Q: The target is molybdopterin oxidoreductase from Bacillota: METKYTCIVCPRSCDLVVFEQDGEWKVKGNSCPRGAEYGLNEHTHPKRMITTTVKMAHAKDNHRLLPVISSDFVPKEKLKDCLSYLYGLEIEAPVKLHDKIVENILDTGVDILAARDMERME

The starting antibody Fv, VH and VL, is: VH: EVQLVQSGAEVKKPGESLKISCKGSGYTFTSYRMGWVRQMPGKGLEWMGDIIPSNSRTTYSEKFKVQVTISADKSISTAYLQWSSLKASDTAMYYCARANEQALYAVNVILGYWGQGTLVTVSS VL: DIVMTQTPLSLSVTPGQPASISCRSSQSLQLDFGINYLHWYLQKPGQSPQLLIYKASNRASGVPDRFSGSGSGTDFTLKISRVEAEDVGVYYCSQNRLRPPTFGQGTKVEIK

Co-folded model of the target and the binder:
Amino acid sequence: METKYTCIVCPRSCDLVVFEQDGEWKVKGNSCPRGAEYGLNEHTHPKRMITTTVKMAHAKDNHRLLPVISSDFVPKEKLKDCLSYLYGLEIEAPVKLHDKIVENILDTGVDILAARDMERME
Amino acid sequence: EVQLVQSGAEVKKPGESLKISCKGSGYTFTSYRMGWVRQMPGKGLEWMGDIIPSNSRTTYSEKFKVQVTISADKSISTAYLQWSSLKASDTAMYYCARANEQALYAVNVILGYWGQGTLVTVSS
Amino acid sequence: DIVMTQTPLSLSVTPGQPASISCRSSQSLQLDFGINYLHWYLQKPGQSPQLLIYKASNRASGVPDRFSGSGSGTDFTLKISRVEAEDVGVYYCSQNRLRPPTFGQGTKVEIK
Repeated sequence: METKYTCIVCPRSCDLVVFEQDGEWKVKGNSCPRGAEYGLNEHTHPKRMITTTVKMAHAKDNHRLLPVISSDFVPKEKLKDCLSYLYGLEIEAPVKLHDKIVENILDTGVDILAARDMERME
Repeated sequence: EVQLVQSGAEVKKPGESLKISCKGSGYTFTSYRMGWVRQMPGKGLEWMGDIIPSNSRTTYSEKFKVQVTISADKSISTAYLQWSSLKASDTAMYYCARANEQALYAVNVILGYWGQGTLVTVSS
Repeated sequence: DIVMTQTPLSLSVTPGQPASISCRSSQSLQLDFGINYLHWYLQKPGQSPQLLIYKASNRASGVPDRFSGSGSGTDFTLKISRVEAEDVGVYYCSQNRLRPPTFGQGTKVEIK
């Protein structure tokens, strides 16, 4: 069973193959040790930063969306669920830059932070 | 185990002040909103408001906005509901209820954990 | 405010028989991704309310599978496939789509 990745750690953009052998994950096709590490991590622990918007309620100037960013990388397998959760939220103004809009989103240990100040309309 | 333990029943006269409490344990108190819900005798449930314990930001139902004060002391993991001058119509059961989610700034959250209630009786 | 209307307000059920409670909201409770912000609570005699169903159809932890929720938009139903003695109490629907969150009037379920 083999899974393919394109390495992004150097300009060569190696075509990596990750496979299981004797109960261990292995990588081939890398040109350097960092490519092997990338392939293994991408296959076993893929992670992504979240940068998106959430709905705003009662923001000054009737801004309807608040930009947010995750405090750390989120496991890739939880990304869709995290985005779906965030898309279903509506956040009450005011908020300040880096306020924890969601703490420990979906038990990931990762917080979702306001990426800007947003003042309340009244 | 998440527990919300409320202060005991109160019997008061009109015009008296009152502060009832709700102590949260078994979780990080500041990570969840704490709400208050009124149930008048023989009646249904009414949301009164809630608080973000970490910064004391409160939101009130318009019905209760000037009638009660919601507060919290995060150092002892306790939320409060307070009247400066009770009326006979304040006779009710009062529940604290904690949000399920750690979405501190969400418009509303699901109330999954409830205290045992505090019966307040205001005799005219 | 969103008005929540329950029917019936009282229900007397023979043990082992099904029961059904309707909840109608004055505005749609459905938002993006088809999520309905409608919840059901049970308040057993002498107890505080307990969450039963959240987001229209999801059972809360520890809730038996004889309880099911359905519906969308403005019309929702709670069903108990076989009522047991421990199911007596007052059932409330609730919305948290808009502030303030509001509750239905309650449906008292009794055993005949």

A: Everything said here about structures and binding comes from computational prediction, not measurement.

Q: Numbering sequentially along each chain, does VH alanine 103 to valine tighten or loosen the modelled complex?

A: It tightens the modelled complex, and this mutant becomes the reference. In CDR-H3, Ala103 rests against target Leu89 alone, while valine also reaches target Tyr85 and Val102. Nearby, VH Glu101 gains contact with target Tyr85, and VH Tyr105 loses contact with target Ile91. The extra methyl groups probably fill a hydrophobic patch more fully.

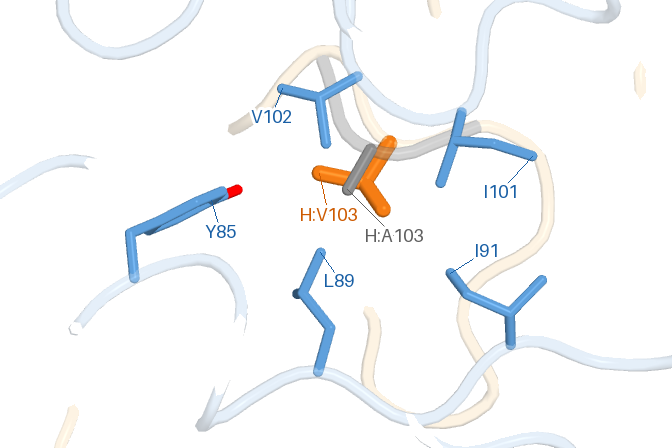
VH alanine 103 to valine near target Tyr85, Leu89 and Val102, with the old side chain gray, the new one orange and target residues blue. These views use one predicted model apiece and draw its polar contacts as dashes; only those that persist from model to model count as bonds in the text.

Q: Would swapping the reference for the VH valine 107 to asparagine mutant improve our hit?

A: No, it is a predicted setback, so valine stays. This CDR-H3 residue lies against target Glu90, and their backbones share a hydrogen bond. With asparagine, the antibody cannot be placed reliably. A short polar amide may be a poor replacement for valine's nonpolar surface.

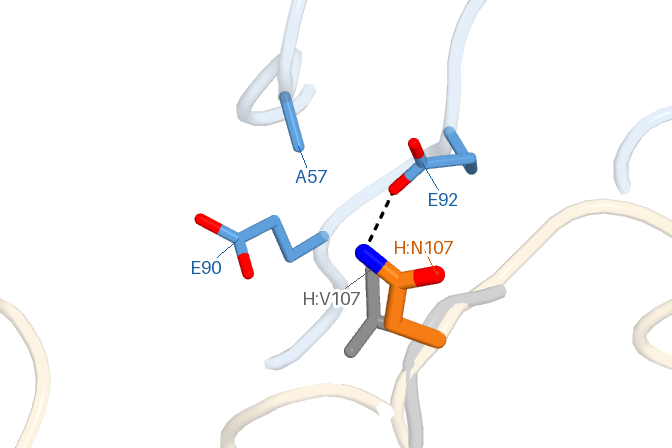
VH valine 107 to asparagine, with target Ala57, Glu90 and Glu92.

Q: So if I introduce VH tyrosine 105 to lysine, does binding go down?

A: Yes, predicted binding drops sharply, and the reference stands. Tyr105, in CDR-H3, pairs its backbone with that of target Glu92, lies against target Val95, Asp99 and Ile101, and hydrogen bonds to that aspartate. The lysine mutant has no dependable bound structure. Although its charge might seem to suit the aspartate, a flexible chain probably cannot replace the broad ring.

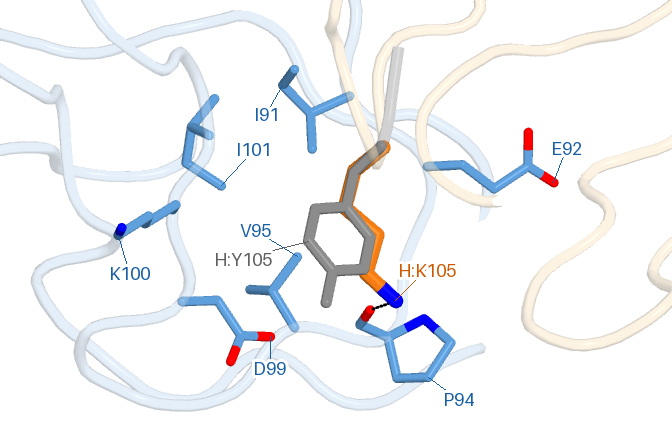
VH tyrosine 105 to lysine, with target Glu92, Val95, Asp99 and Ile101.

Q: Does VH glycine 112 to alanine make the computed complex tighter or looser?

A: Neither; the modelled complex is about as tight as before, and glycine is retained. Neither residue keeps a consistent contact with the target from this part of CDR-H3, so an added methyl group appears to matter little.

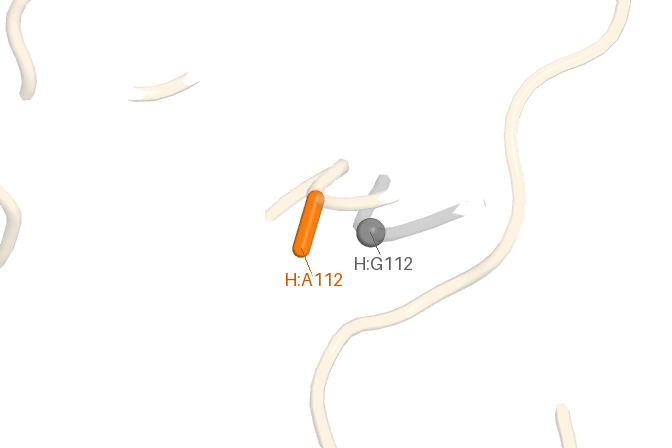
VH glycine 112 to alanine, with no target residue near enough to be drawn.

Q: Would VH valine 107 to methionine give us a better hit than the reference?

A: Yes, a predicted improvement, and it is carried forward. Methionine keeps the backbone hydrogen bond and packing with target Glu90, and extends to target Ala57, His58 and Glu92. Its longer nonpolar side chain seems to cover surface that valine cannot reach and that asparagine would be too short and polar to use.

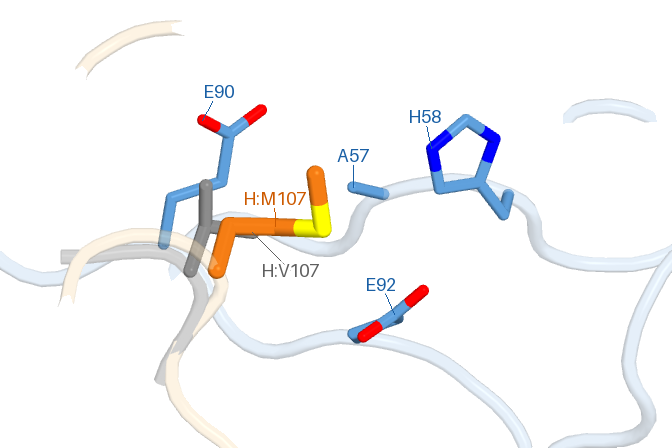
VH valine 107 to methionine, with target Ala57, His58, Glu90 and Glu92.

Q: If I change VH arginine 57 to tyrosine, does binding fall?

A: Yes, computed binding falls a long way, so arginine remains. From CDR-H2, it donates hydrogen bonds to the backbone of target Glu92, Ala93 and Pro94. Tyrosine leaves the binding arrangement uncertain. A guanidinium group can engage several carbonyl oxygens at once, which a single hydroxyl presumably cannot match.

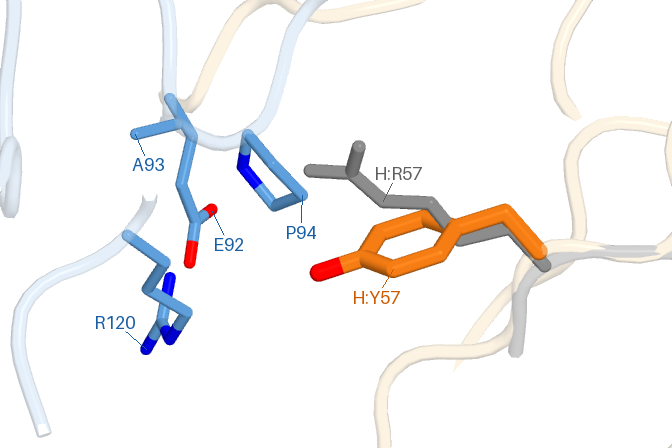
VH arginine 57 to tyrosine, with target Glu92, Ala93, Pro94 and Arg120.

Q: In the model, does VH glutamate 101 to aspartate tighten or loosen the complex?

A: Neither; predicted binding is essentially unchanged, and the reference keeps glutamate. Glu101, in CDR-H3, leans against target Tyr85, whereas the shorter aspartate hydrogen bonds to it. The charge is preserved, and one interaction apparently makes up for the other.

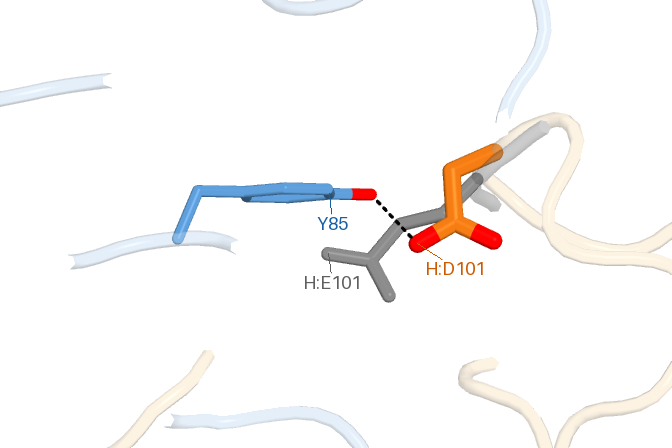
VH glutamate 101 to aspartate, with target Tyr85.

Q: Would the VL aspartate 32 to glutamate mutant improve on the reference?

A: No, it is predicted to be a lateral change and is not adopted. Asp32, in CDR-L1, sits against target Lys55 and forms a salt bridge with it, while glutamate only grazes that lysine. This suggests that the bridge contributes little, as is common for charge pairs exposed to water.

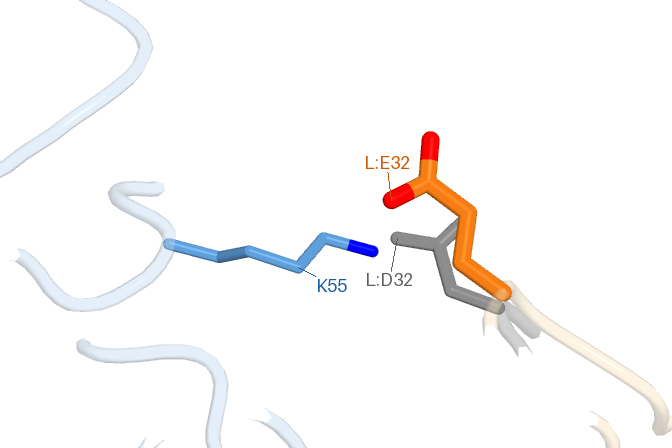
VL aspartate 32 to glutamate, with target Lys55.

Q: If I combine VH glutamate 101 to asparagine with VL isoleucine 35 to valine, does binding go down?

A: Yes, it is expected to drop steeply, and the pair is set aside. In the reference, VH Glu101 contacts target Tyr85, and VL Ile35, in CDR-L1, just brushes target Gly88. The double mutant yields no trustworthy placement. Losing the charge at VH 101 could matter, since aspartate is tolerated, but this mutant cannot separate the two substitutions.

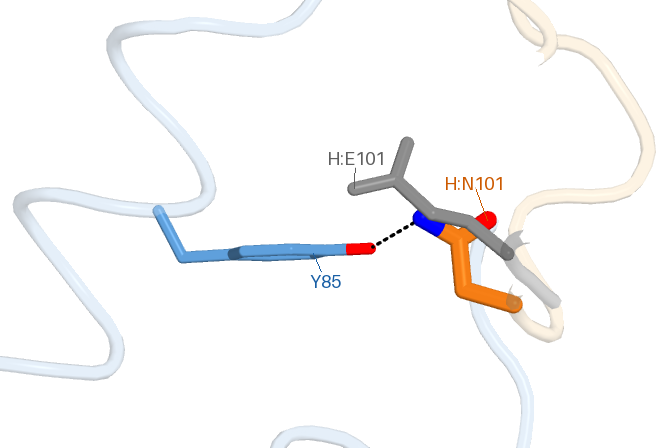
VH glutamate 101 to asparagine, with target Tyr85.

Q: What about VL isoleucine 35 to valine with VL leucine 98 to arginine: tighter or looser?

A: The modelled complex is tighter, and both substitutions enter the reference. Their own contacts do not explain it: VL 35 still only skims target Gly88, and VL 98, in CDR-L3, has no lasting target contact before or after.

The differences lie elsewhere. VL Leu31 now meets target Lys55, and VL Arg97 gains a salt bridge to target Glu90, though it also approaches the like-charged Lys55. VL Asp32 loses its bridge to that lysine. The loops may settle differently, but neither substitution can be credited alone. Since VL Val35 is acceptable here, VH Asn101 becomes the likelier cause of the previous drop.

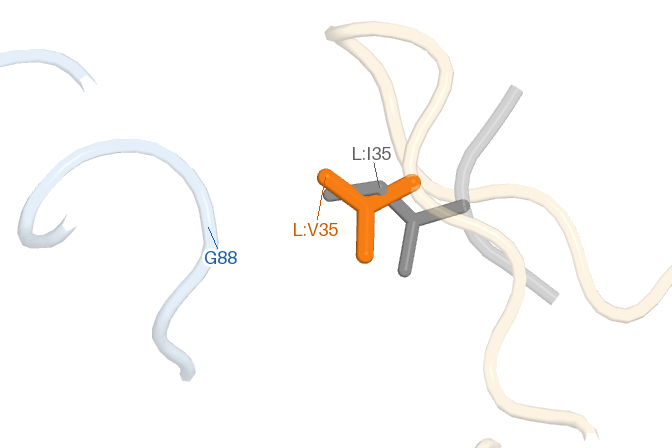
VL isoleucine 35 to valine, with target Gly88.

Q: Would moving to the VL arginine 97 to histidine mutant improve our hit?

A: No, the prediction is a large setback, so arginine is kept. This CDR-L3 residue bridges to target Glu90 while lying near target Lys55, and with histidine no reliable complex emerges. Histidine is shorter and mostly neutral, so it probably gives up an attraction worth more than any repulsion it relieves.

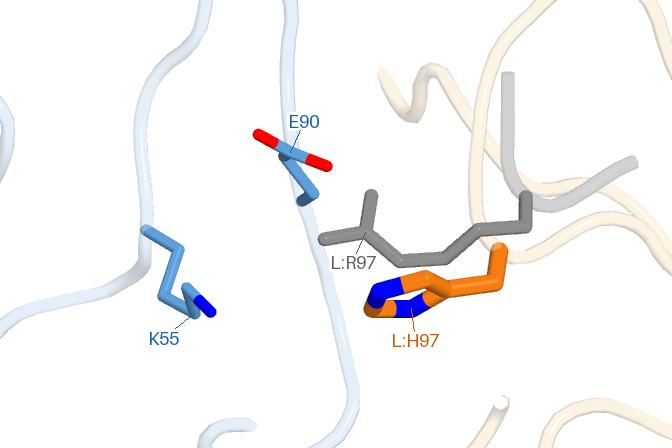
VL arginine 97 to histidine, with target Lys55 and Glu90.

Q: If I introduce VH serine 31 to aspartate and VL tyrosine 37 to asparagine, does binding decrease?

A: Yes, predicted binding decreases greatly, and neither is retained. In CDR-H1, Ser31 hydrogen bonds to target Glu103, whereas aspartate puts a negative charge beside that glutamate. In CDR-L1, Tyr37 hydrogen bonds to the backbone of target Gly88, whereas the shorter asparagine makes no stable contact. VL Leu31 also loses its hold on target Lys55. Repulsion and lost contacts are both plausible causes, and their shares are unknown.

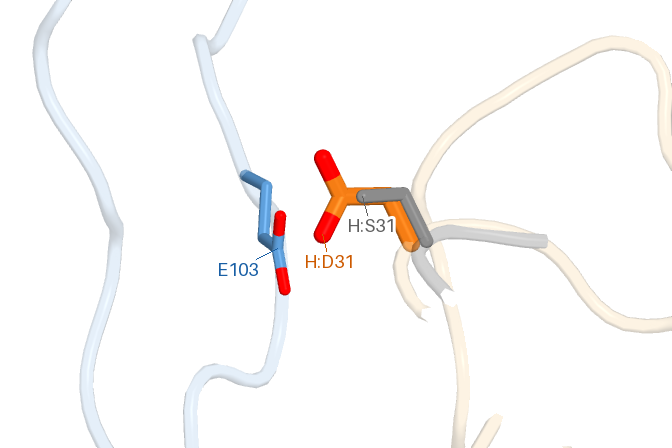
VH serine 31 to aspartate, with target Glu103.

Q: Does VH asparagine 100 to leucine, together with VH methionine 107 to tyrosine, tighten or loosen the complex?

A: It tightens the computed complex, making this mutant the reference. Tyrosine touches the same target residues as methionine, Ala57, His58, Glu90 and Glu92, and preserves the backbone hydrogen bond to Glu90. VH 100, also in CDR-H3, has no persistent target contact with either side chain. The contacts therefore leave the gain unexplained. A rigid ring might fit more snugly, or leucine might steady the loop, but neither effect is isolated.

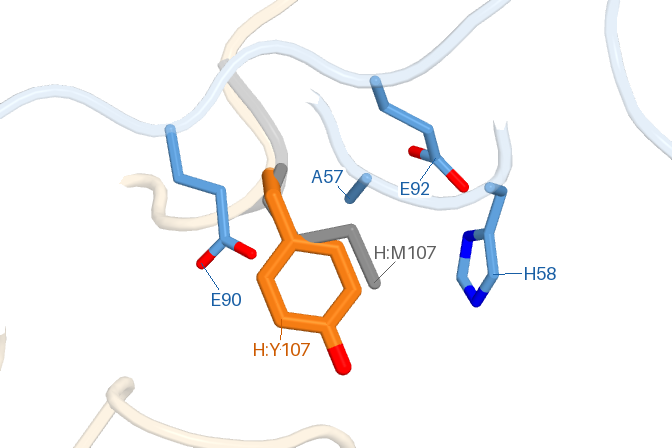
VH methionine 107 to tyrosine, with target Ala57, His58, Glu90 and Glu92.

Q: Would replacing the reference with the VH tyrosine 105 to alanine mutant be an improvement?

A: No, it is a major predicted setback, and tyrosine stays. In the reference it rests on target Val95 and Asp99 and makes a backbone hydrogen bond with target Glu92. The alanine mutant cannot be positioned with confidence. Alanine and lysine both have the backbone atoms for that bond, so their shared outcome points to a need for the tyrosine side chain.

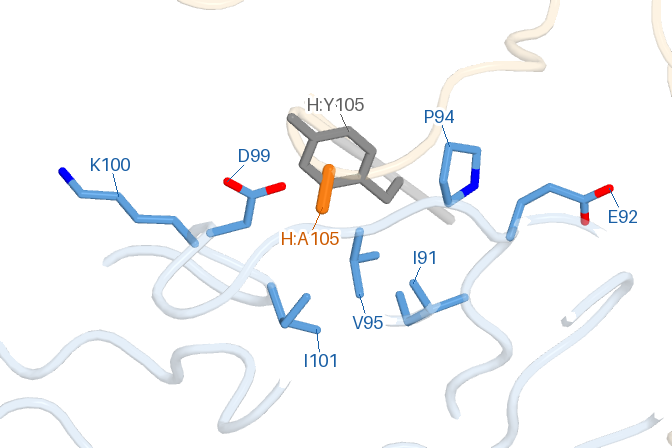
VH tyrosine 105 to alanine, with target Glu92, Val95 and Asp99.

Q: Which design ranks highest overall?

A: The one carrying VH Leu100, Val103 and Tyr107 with VL Val35 and Arg98. Its predicted binding is far better than that of the starting design, and confidence in its interface is moderate.

Its sequence is: VH: EVQLVQSGAEVKKPGESLKISCKGSGYTFTSYRMGWVRQMPGKGLEWMGDIIPSNSRTTYSEKFKVQVTISADKSISTAYLQWSSLKASDTAMYYCARALEQVLYAYNVILGYWGQGTLVTVSS VL: DIVMTQTPLSLSVTPGQPASISCRSSQSLQLDFGVNYLHWYLQKPGQSPQLLIYKASNRASGVPDRFSGSGSGTDFTLKISRVEAEDVGVYYCSQNRRRPPTFGQGTKVEIK

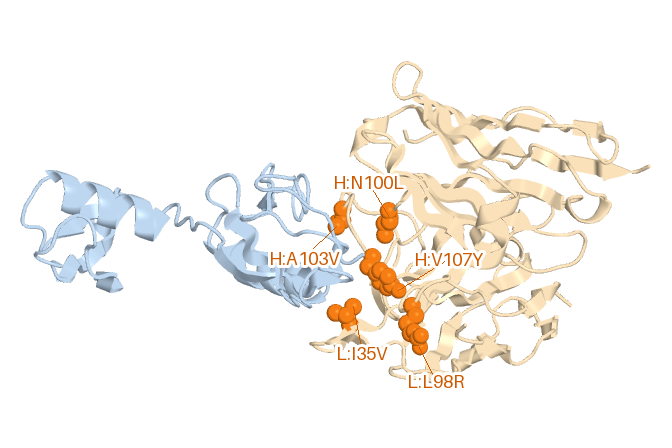
The whole final complex, with the target pale blue, the binder pale orange and side chains that differ from the start as orange spheres.

Q: What does this target want from a binder?

A: The predictions favor a CDR-H3 that pairs backbone to backbone with the target, through VH 102, 105 and 107 to target Glu103, Glu92 and Glu90 respectively. Along that loop, they prefer valine over alanine at VH 103, against target Leu89 and Val102, a tyrosine ring at VH 105, and a large side chain with ample nonpolar surface, such as methionine or tyrosine, at VH 107. Either acidic residue serves at VH 101.

Around that core, they favor arginine at VH 57 for the target backbone and at VL 97 for target Glu90. The best design also keeps hydrogen bonds from VH Ser31 and VL Tyr37. Its VL Phe33 meets target Tyr87 and its VL Arg99 bridges to target Glu92, though no mutant tests those two.

The predictions argue against a short polar residue at VH 107, removing the ring at VH 105, or giving up VH Arg57 or VL Arg97. On the weaker evidence of paired substitutions, they also disfavor asparagine at VH 101, an acid at VH 31 beside target Glu103, and a shortened side chain at VL 37.